# Editing a nanobody against a DUF4160 protein

The target is a DUF4160 domain-containing protein from Rhodoplanes serenus, possibly a single domain of it.

Target sequence: MPTIAYFLGLSVRMFFNGHEPPHVHVRHQGFRARVMIADGAIIDGHLPPTVARILRDWTALRRDALMRNWQAAREEAPLEFIGGLEDD

Starting nanobody, numbered sequentially rather than by an antibody scheme: QVQLVESGGGLVQSGDSLRLSCTASGRLFSFTLLGWYRQAPGKRRELVADILPDGDTDYADSVKGRFTISRDNTKDTVYLQMNSLKPEDTAVYYCNAFDLITRVEYWGKGTQVTVSS

The predicted pose of the binder on its target:
């Protein structure tokens, strides 16, 4: 399960065998959560409110790249590393 | 060119401990995600543990409480302490380094760990 983004102390991973709906795994300072790509909502786990807001903004900014990786993961193809909030 | 060299693998009995080490041959570890992966025959390579530059660690559920990852940035070395080994832990263990600045990924050649009952 490769790391697909790292920014602001957040590490984001995507599993090759992830179940629908499309999501990522996030860790930050000991907190863990699964986060939905479609809207940045937490599926399970917990993130501090500030981190959760950052992830909502980030998923909105990067949604197309995240969905390309989701499709690539289902095909077991290499994933691209995605920028943070400032990489555009 | 950076090369990762693993050591510490071997044949042990169930319940034993092993410590794996991985040392980079070039300058690597200032802003690098370091990790250990394993691959058993007929299975996909899976993450065992990793450690971020700030020391934050993550573990596969199957090894939590038994394995400990650590890093020594002054020696460009990452360690995996494996306690209470089980036959299910039998695999080739690979060192991985992902440079978070250059986005270059490095893999070691792997070291065999075999746990007999």
């Amino acid at each position: 399960m490769p790391t697909i983004a790292y920014f602001l102390g957040l590490s984001v991973r995507m599993f090759f065998n992830g179940h629908e709906p499309p999501h990522v795994h996030v860790r930050h300072q000991g907190f863990r959560a699964r986060v939905m790509i479609a809207d940045g909502a937490i599926i399970d786990g917990h993130l501090p409110p500030t981190v959760a807001r950052i992830l909502r903004d980030w998923t909105a900014l990067r949604r197309d790249a995240l969905m390309r990786n989701w499709q690539a993961a289902r095909e077991e193809a290499p994933l691209e590393f995605i920028g943070g909030l400032e990489d555009d | 060119q950076v090369q990762l060299v693993e050591s510490g693998g071997g044949l042990v009995q169930s319940g034993d401990s092993l410590r794996l080490s991985c040392t980079a041959s070039g300058r690597l570890f200032s802003f690098t995600l370091l990790g250990w992966y394993r691959q058993a025959p007929g299975k996909r390579r899976e993450l065992v543990a990793d450690i971020l530059p700030d020391g934050d660690t993550d573990y596969a559920d199957s090894v939590k409480g038994r394995f400990t990852i650590s890093r020594d940035n002054t020696k460009d070395t990452v360690y995996l302490q494996m306690n209470s080994l089980k036959p299910e832990d039998t695999a080739v263990y690979y060192c991985n380094a992902f440079d978070l600045i250059t986005r270059v990924e490095y893999w070691g050649k792997g070291t065999q760990v075999t746990v007999s009952s």

Every structure and binding outcome here comes from computation, not measurement.

## CDR1, CDR2 and the target's strands

Is the L52I variant predicted to strengthen or weaken binding? It is predicted to weaken it sharply. In the starting design, the binder's Leu52 in CDR2 rests against Tyr6, Ser11 and Arg27 on the target's strands. With isoleucine, no reliable binding pose emerges. Isoleucine branches closer to the backbone, so shape may matter here beyond simple hydrophobicity.

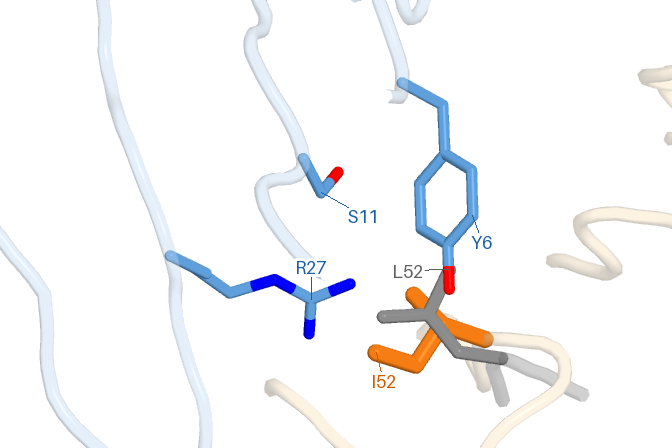
L52I is shown with the old side chain in gray, the new one in orange and target residues Tyr6, Ser11 and Arg27 in blue. In every panel, a dashed line is a polar contact in that particular model; the text goes by what most predictions agree on, which may be fewer bonds.

Gain, loss or no change from F31A + D50F + T57S? A large predicted loss. Beforehand, the binder's Phe31 lies against target Tyr6, Asp50 forms salt bridges with target Arg13 and Arg27, and Thr57 makes a backbone hydrogen bond to target Arg32. The variant has no settled placement. Removing an acid beside arginines is a plausible cause, though the edits cannot be separated.

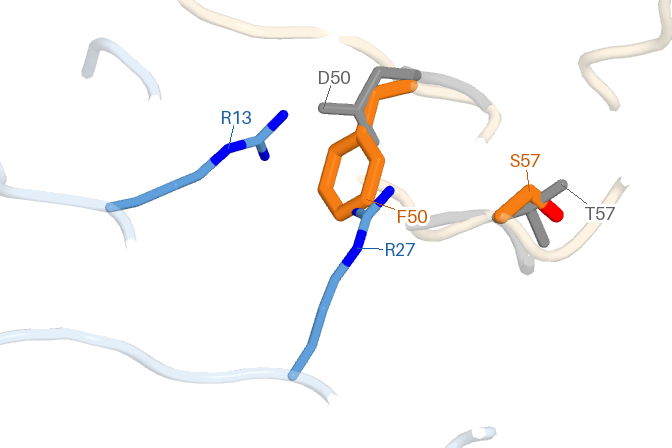
D50F and T57S are overlaid on the earlier pose, with target Arg13 and Arg27.

Would the L33W variant bind more weakly than the best design so far, or more strongly? Much more weakly, by prediction. Leu33 in CDR1 only grazes target Thr3, Arg13 and Arg27. Tryptophan leaves the complex poorly defined, perhaps because its large ring crowds this polar patch.

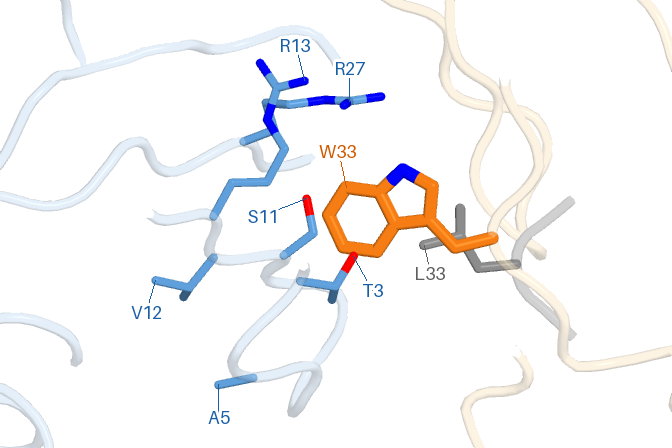
L33W appears with target Thr3, Ala5, Ser11, Val12, Arg13 and Arg27.

Will F31I let the binder engage the target more strongly? No, predicted binding is about the same, and the edit is not kept. Isoleucine merely brushes target Tyr6, where phenylalanine rests against it, and the binder's Asp58 loses its salt bridge to target Arg32. The aromatic contact seems to contribute little.

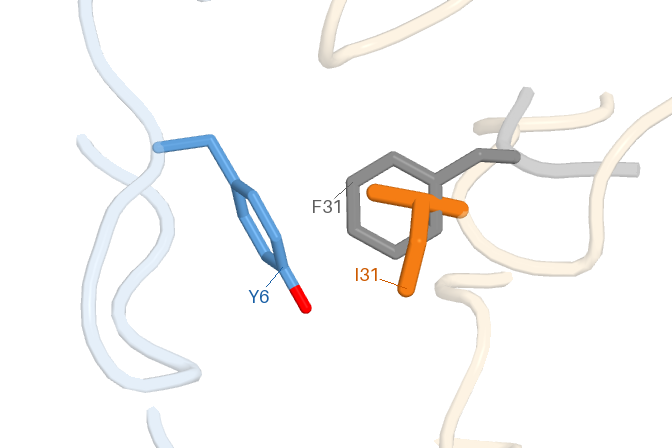
F31I is shown beside target Tyr6.

## Across the three loops

If we introduce F31Y + I51F + R103N, should we expect an improvement? No, expect a steep decline. The binder's Phe31 meets target Tyr6, Ile51 skims target Arg27, and Arg103 in CDR3 leans on target Phe81. With all three replaced, there is no dependable pose, and no single edit can be blamed.

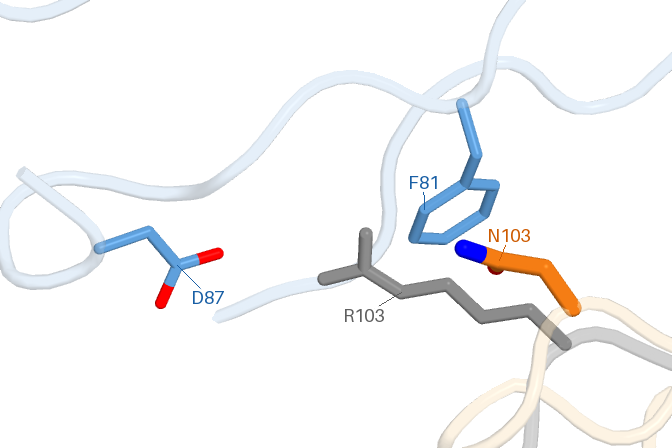
R103N is overlaid on the earlier pose, with target Phe81 and Asp87.

Is F31I + D56F + R103M predicted to strengthen or weaken binding? The prediction is far weaker binding. The edits alter the binder's contacts with target Tyr6 and Phe81 and remove the acid, Asp56, that pairs with target Arg32. No clear arrangement replaces them. Since F31I alone is tolerated, suspicion falls on the other two edits or on the combination.

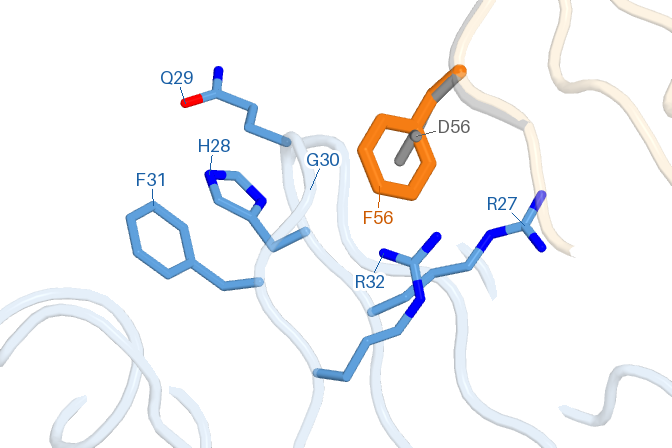
D56F is overlaid on the earlier pose, with the target's Arg27, His28, Gln29, Gly30, Phe31 and Arg32.

Gain, loss or no change from D58E? No meaningful change is predicted, so aspartate stays. Asp58 in CDR2 forms salt bridges with target Arg27 and Arg32. The longer glutamate keeps the Arg32 bridge and still lies along Arg27, though without the ion pair. Retaining the charge may soften the change.

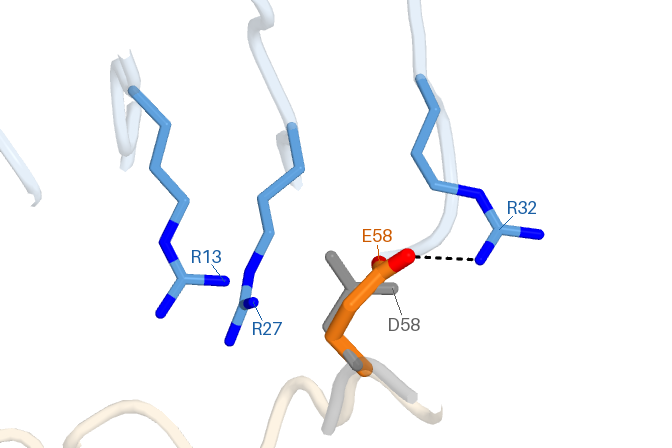
D58E is shown with target Arg13, Arg27 and Arg32.

Would F31W + P53Y + R103M bind more weakly or more strongly? Far more weakly, the prediction says, with no convincing pose. The binder's Phe31 contacts target Tyr6, Pro53 just reaches that same ring, and Arg103 contacts target Phe81. Larger aromatics might crowd Tyr6, or losing the arginine might hurt. This variant cannot tell us which.

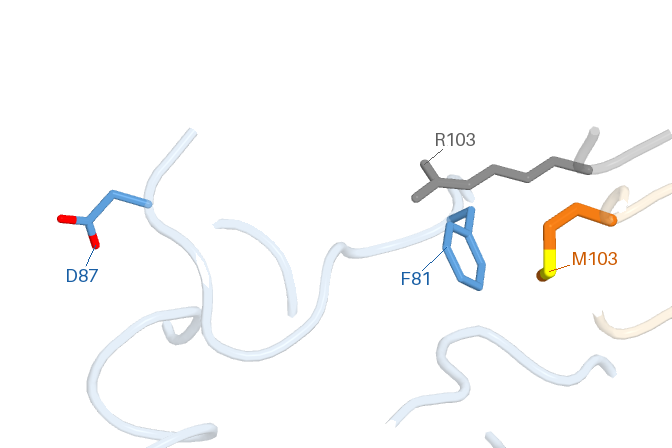
R103M appears with target Phe81 and Asp87.

Will F98I let the binder engage more strongly? No, it is predicted to engage less strongly. Phe98 in CDR3 sits against target Phe81, and with isoleucine the binder's placement becomes uncertain. A smaller, branched side chain probably cannot reproduce the contact between two rings.

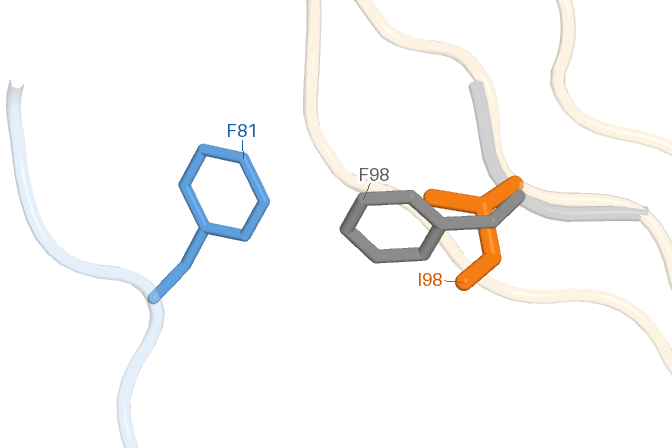
F98I is overlaid on the earlier pose, with target Phe81.

If we introduce D58F, should we expect the binder to improve? Yes, an improvement is expected, and this variant replaces the starting design as the best design so far. Binder position 58 gives up its salt bridges to target Arg27 and Arg32, and the new ring settles against target Pro2 and Phe15.

The pose shifts too. The binder's Leu33, Leu47 and Pro53 gain contacts with target Met1, Pro2 and Tyr6, respectively. Meanwhile, Asp50 loses its bridge to target Arg27, and Leu52 leaves target Ser11 and Arg27. Nonpolar contact around the target's N-terminus appears to outweigh these losses.

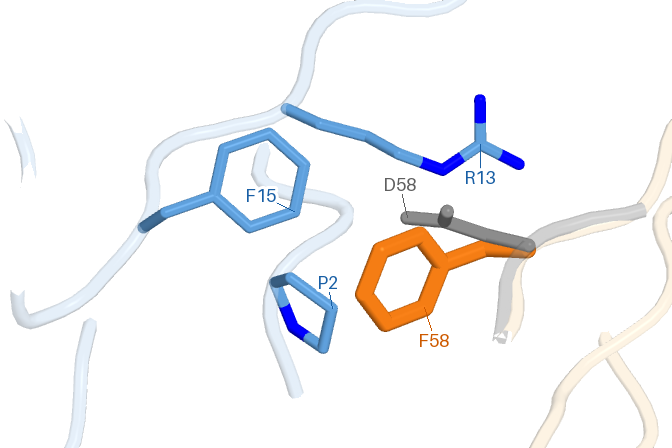
D58F is shown with target Pro2, Arg13 and Phe15, with the earlier binder laid onto the variant's pose.

## Around the target's Tyr6 and N-terminus

With Phe58 carried forward, is D54R predicted to strengthen or weaken binding? It is predicted to weaken it greatly. Asp54 in CDR2 has only a glancing contact with target Tyr6, yet arginine leaves no reliable pose. The contacts do not explain so large an effect.

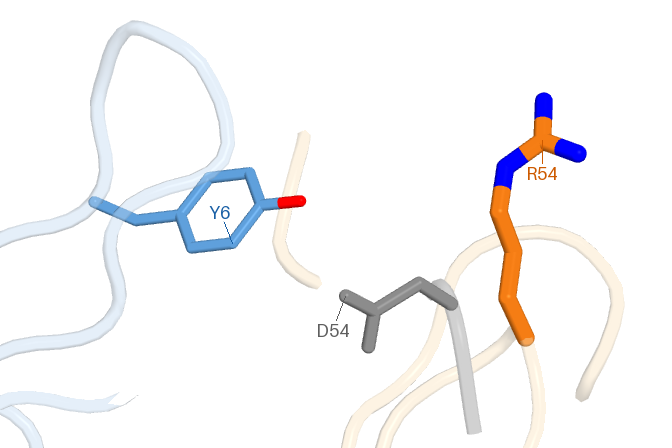
D54R is shown beside target Tyr6.

Gain, loss or no change from L33D? A heavy loss in predicted binding. In the Phe58 design, the binder's Leu33 nestles against target Met1, and with aspartate no clear complex forms. A charge is probably a poor substitute for that nonpolar contact in this particular pose.

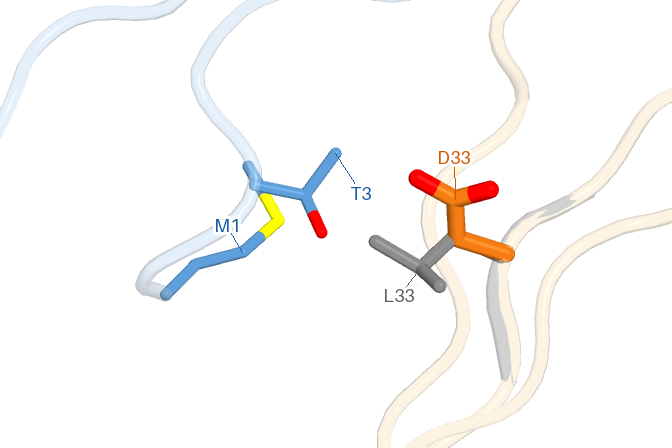
L33D is overlaid on the earlier pose, with target Met1 and Thr3.

Would F29S bind more weakly than the best design so far, or more strongly? More weakly, by prediction. Neither phenylalanine nor serine at this CDR1 position keeps in contact with the target. Even so, the binder's Pro53 parts from target Tyr6, Phe58 parts from target Pro2, and Asp56 loses a salt bridge it has in this pose with target Arg13. Phe29 may support the loops from within.

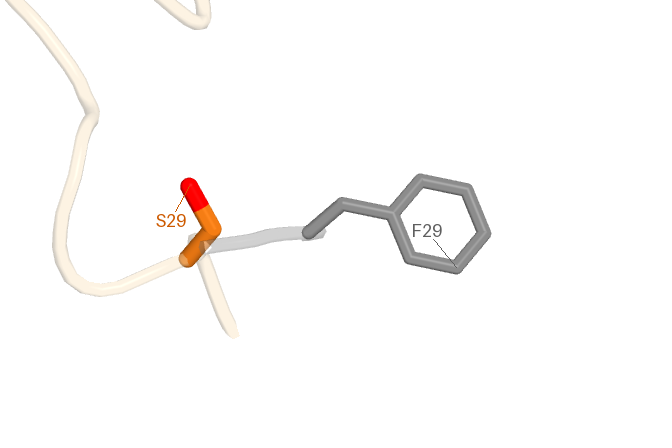
F29S is shown with no target residue near enough to draw.

Will F98L let the binder engage more strongly? No, modelled binding is much weaker. The binder's Phe98 now touches both Met1 and Phe81 of the target, and leucine yields no trustworthy placement. Together with F98I, this suggests that the site favors an aromatic ring over a smaller aliphatic group.

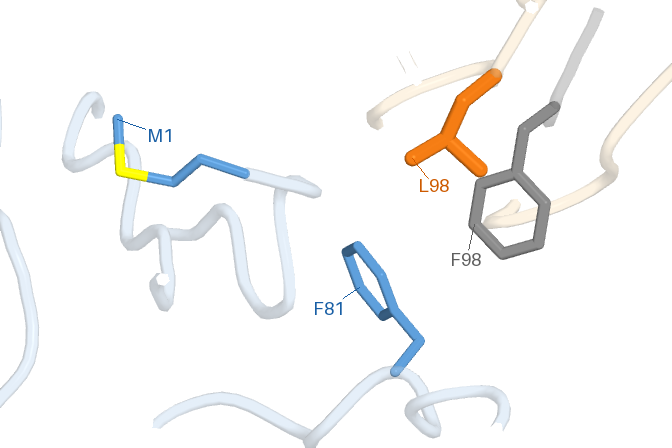
F98L appears with target Met1 and Phe81.

## The target's Phe15, Arg13 and their neighbors

If we introduce L33D + F58D + I101R, should we expect an improvement? No, expect a large decline. The binder gives up Leu33 against target Met1 and Phe58 against target Pro2 and Phe15, while Ile101 in CDR3 has no lasting contact to lose. The resulting pose is unresolved. Lost nonpolar contact or a new positive charge near an arginine-rich surface could be responsible.

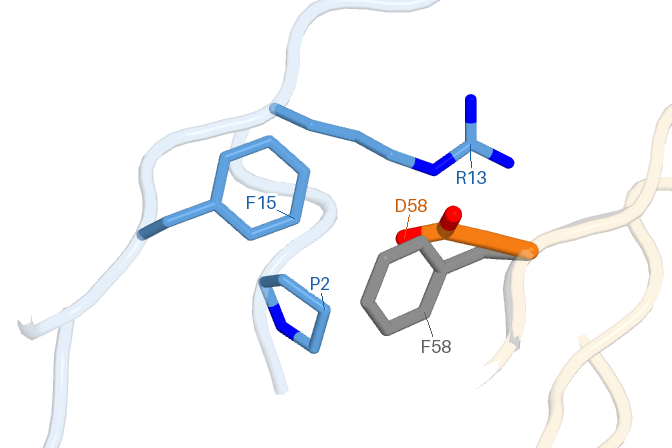
F58D is overlaid on the earlier pose, with target Pro2, Arg13 and Phe15.

Is D54T predicted to strengthen or weaken binding? It is predicted to weaken it severely. The binder's Asp54 hardly reaches target Tyr6, but threonine, like arginine, leaves the complex ill defined. Since a neutral replacement also hurts, added positive charge cannot be the whole story. The aspartate may shape the CDR2 turn or supply useful negative charge.

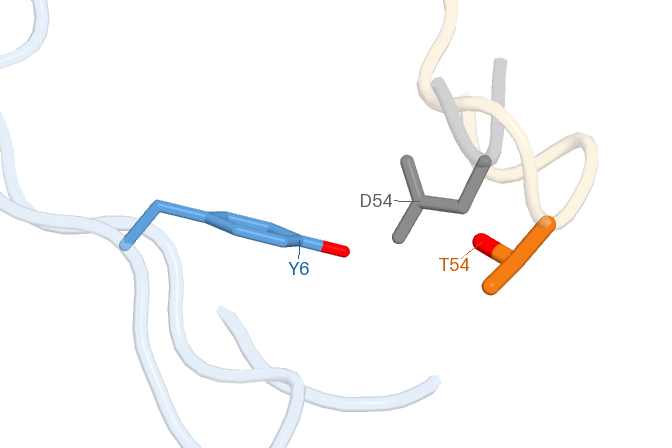
D54T is shown beside target Tyr6.

Gain, loss or no change from F31D + L33D + F58D? A large predicted gain, and all three edits are kept. The binder's Phe31 has no stable contact in the Phe58 design, whereas Asp31 rests against target Tyr6 and hydrogen-bonds to it. Asp33 trades leucine's contact with target Met1 for a hydrogen bond to target Thr3 and a salt bridge with Arg13. The restored Asp58 leaves target Pro2, stays against Phe15 and pairs with Arg13 and Arg27.

The pose shifts again. The binder's framework Tyr37 hydrogen-bonds to the backbone of target Met1, and Leu52 moves from target Tyr6 to Arg13 and Arg27. The binder's Pro53 loses target Tyr6, and Asp56 loses its bridge to target Arg13.

The acids plausibly suit the target's arginines and hydroxyl groups as a set. L33D + F58D fares badly with I101R and well with F31D, but that comparison cannot separate help from Asp31 and harm from Arg101.

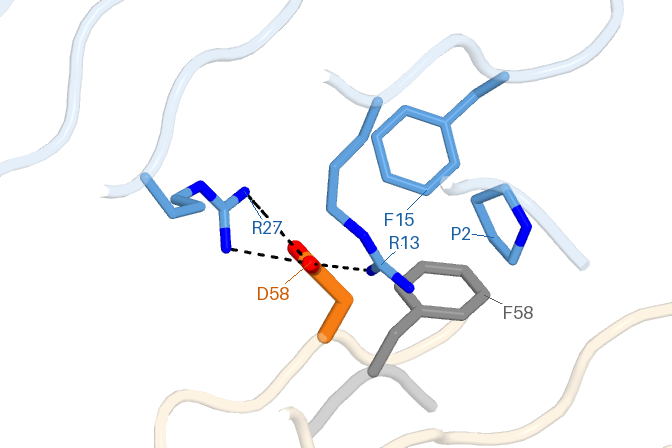
F58D is shown with target Pro2, Arg13, Phe15 and Arg27.

## The whole interface

That variant is the best overall and is predicted to bind far better than the start. Because position 58 returns to aspartate, its net change is just F31D + L33D.

Final sequence: QVQLVESGGGLVQSGDSLRLSCTASGRLFSDTDLGWYRQAPGKRRELVADILPDGDTDYADSVKGRFTISRDNTKDTVYLQMNSLKPEDTAVYYCNAFDLITRVEYWGKGTQVTVSS

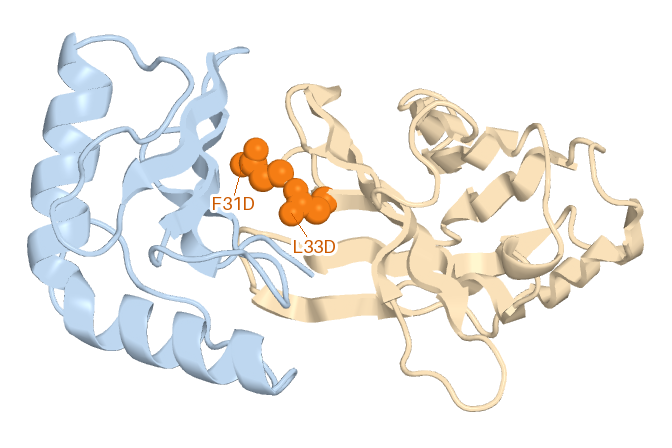
The final complex is shown with the target in pale blue, the binder in pale orange and the side chains changed by F31D + L33D as orange spheres.

The predictions favor a binder that meets the target's arginines with acids. Binder Asp33, Asp50 and Asp58 pair with target Arg13, Asp56 and Asp58 with Arg27, and Asp56 also with Arg32. Hydrogen bonds add to this, from binder Asp31 to target Tyr6, Asp33 to Thr3, Tyr37 to Met1 and the Thr57 backbone to Arg32. In the framework, Arg44 pairs with target Glu76.

They also favor well-fitted packing: leucine at binder position 52 against the target's arginines, phenylalanine at 98 against target Met1 and Phe81, and Arg103 alongside Phe81. The binder's Leu100 and Ile101 cover target Tyr6, and Leu47 covers target Pro2.

In the binder, the predictions argue against isoleucine at 52, tryptophan at 33 and smaller aliphatic groups at 98, and against replacing Phe29 or Asp54, however little they touch the target. Positions 31, 33 and 58 are best chosen together: Asp33 is strongly disfavored alongside phenylalanines at 31 and 58, while aspartates at all three give the strongest predicted binding.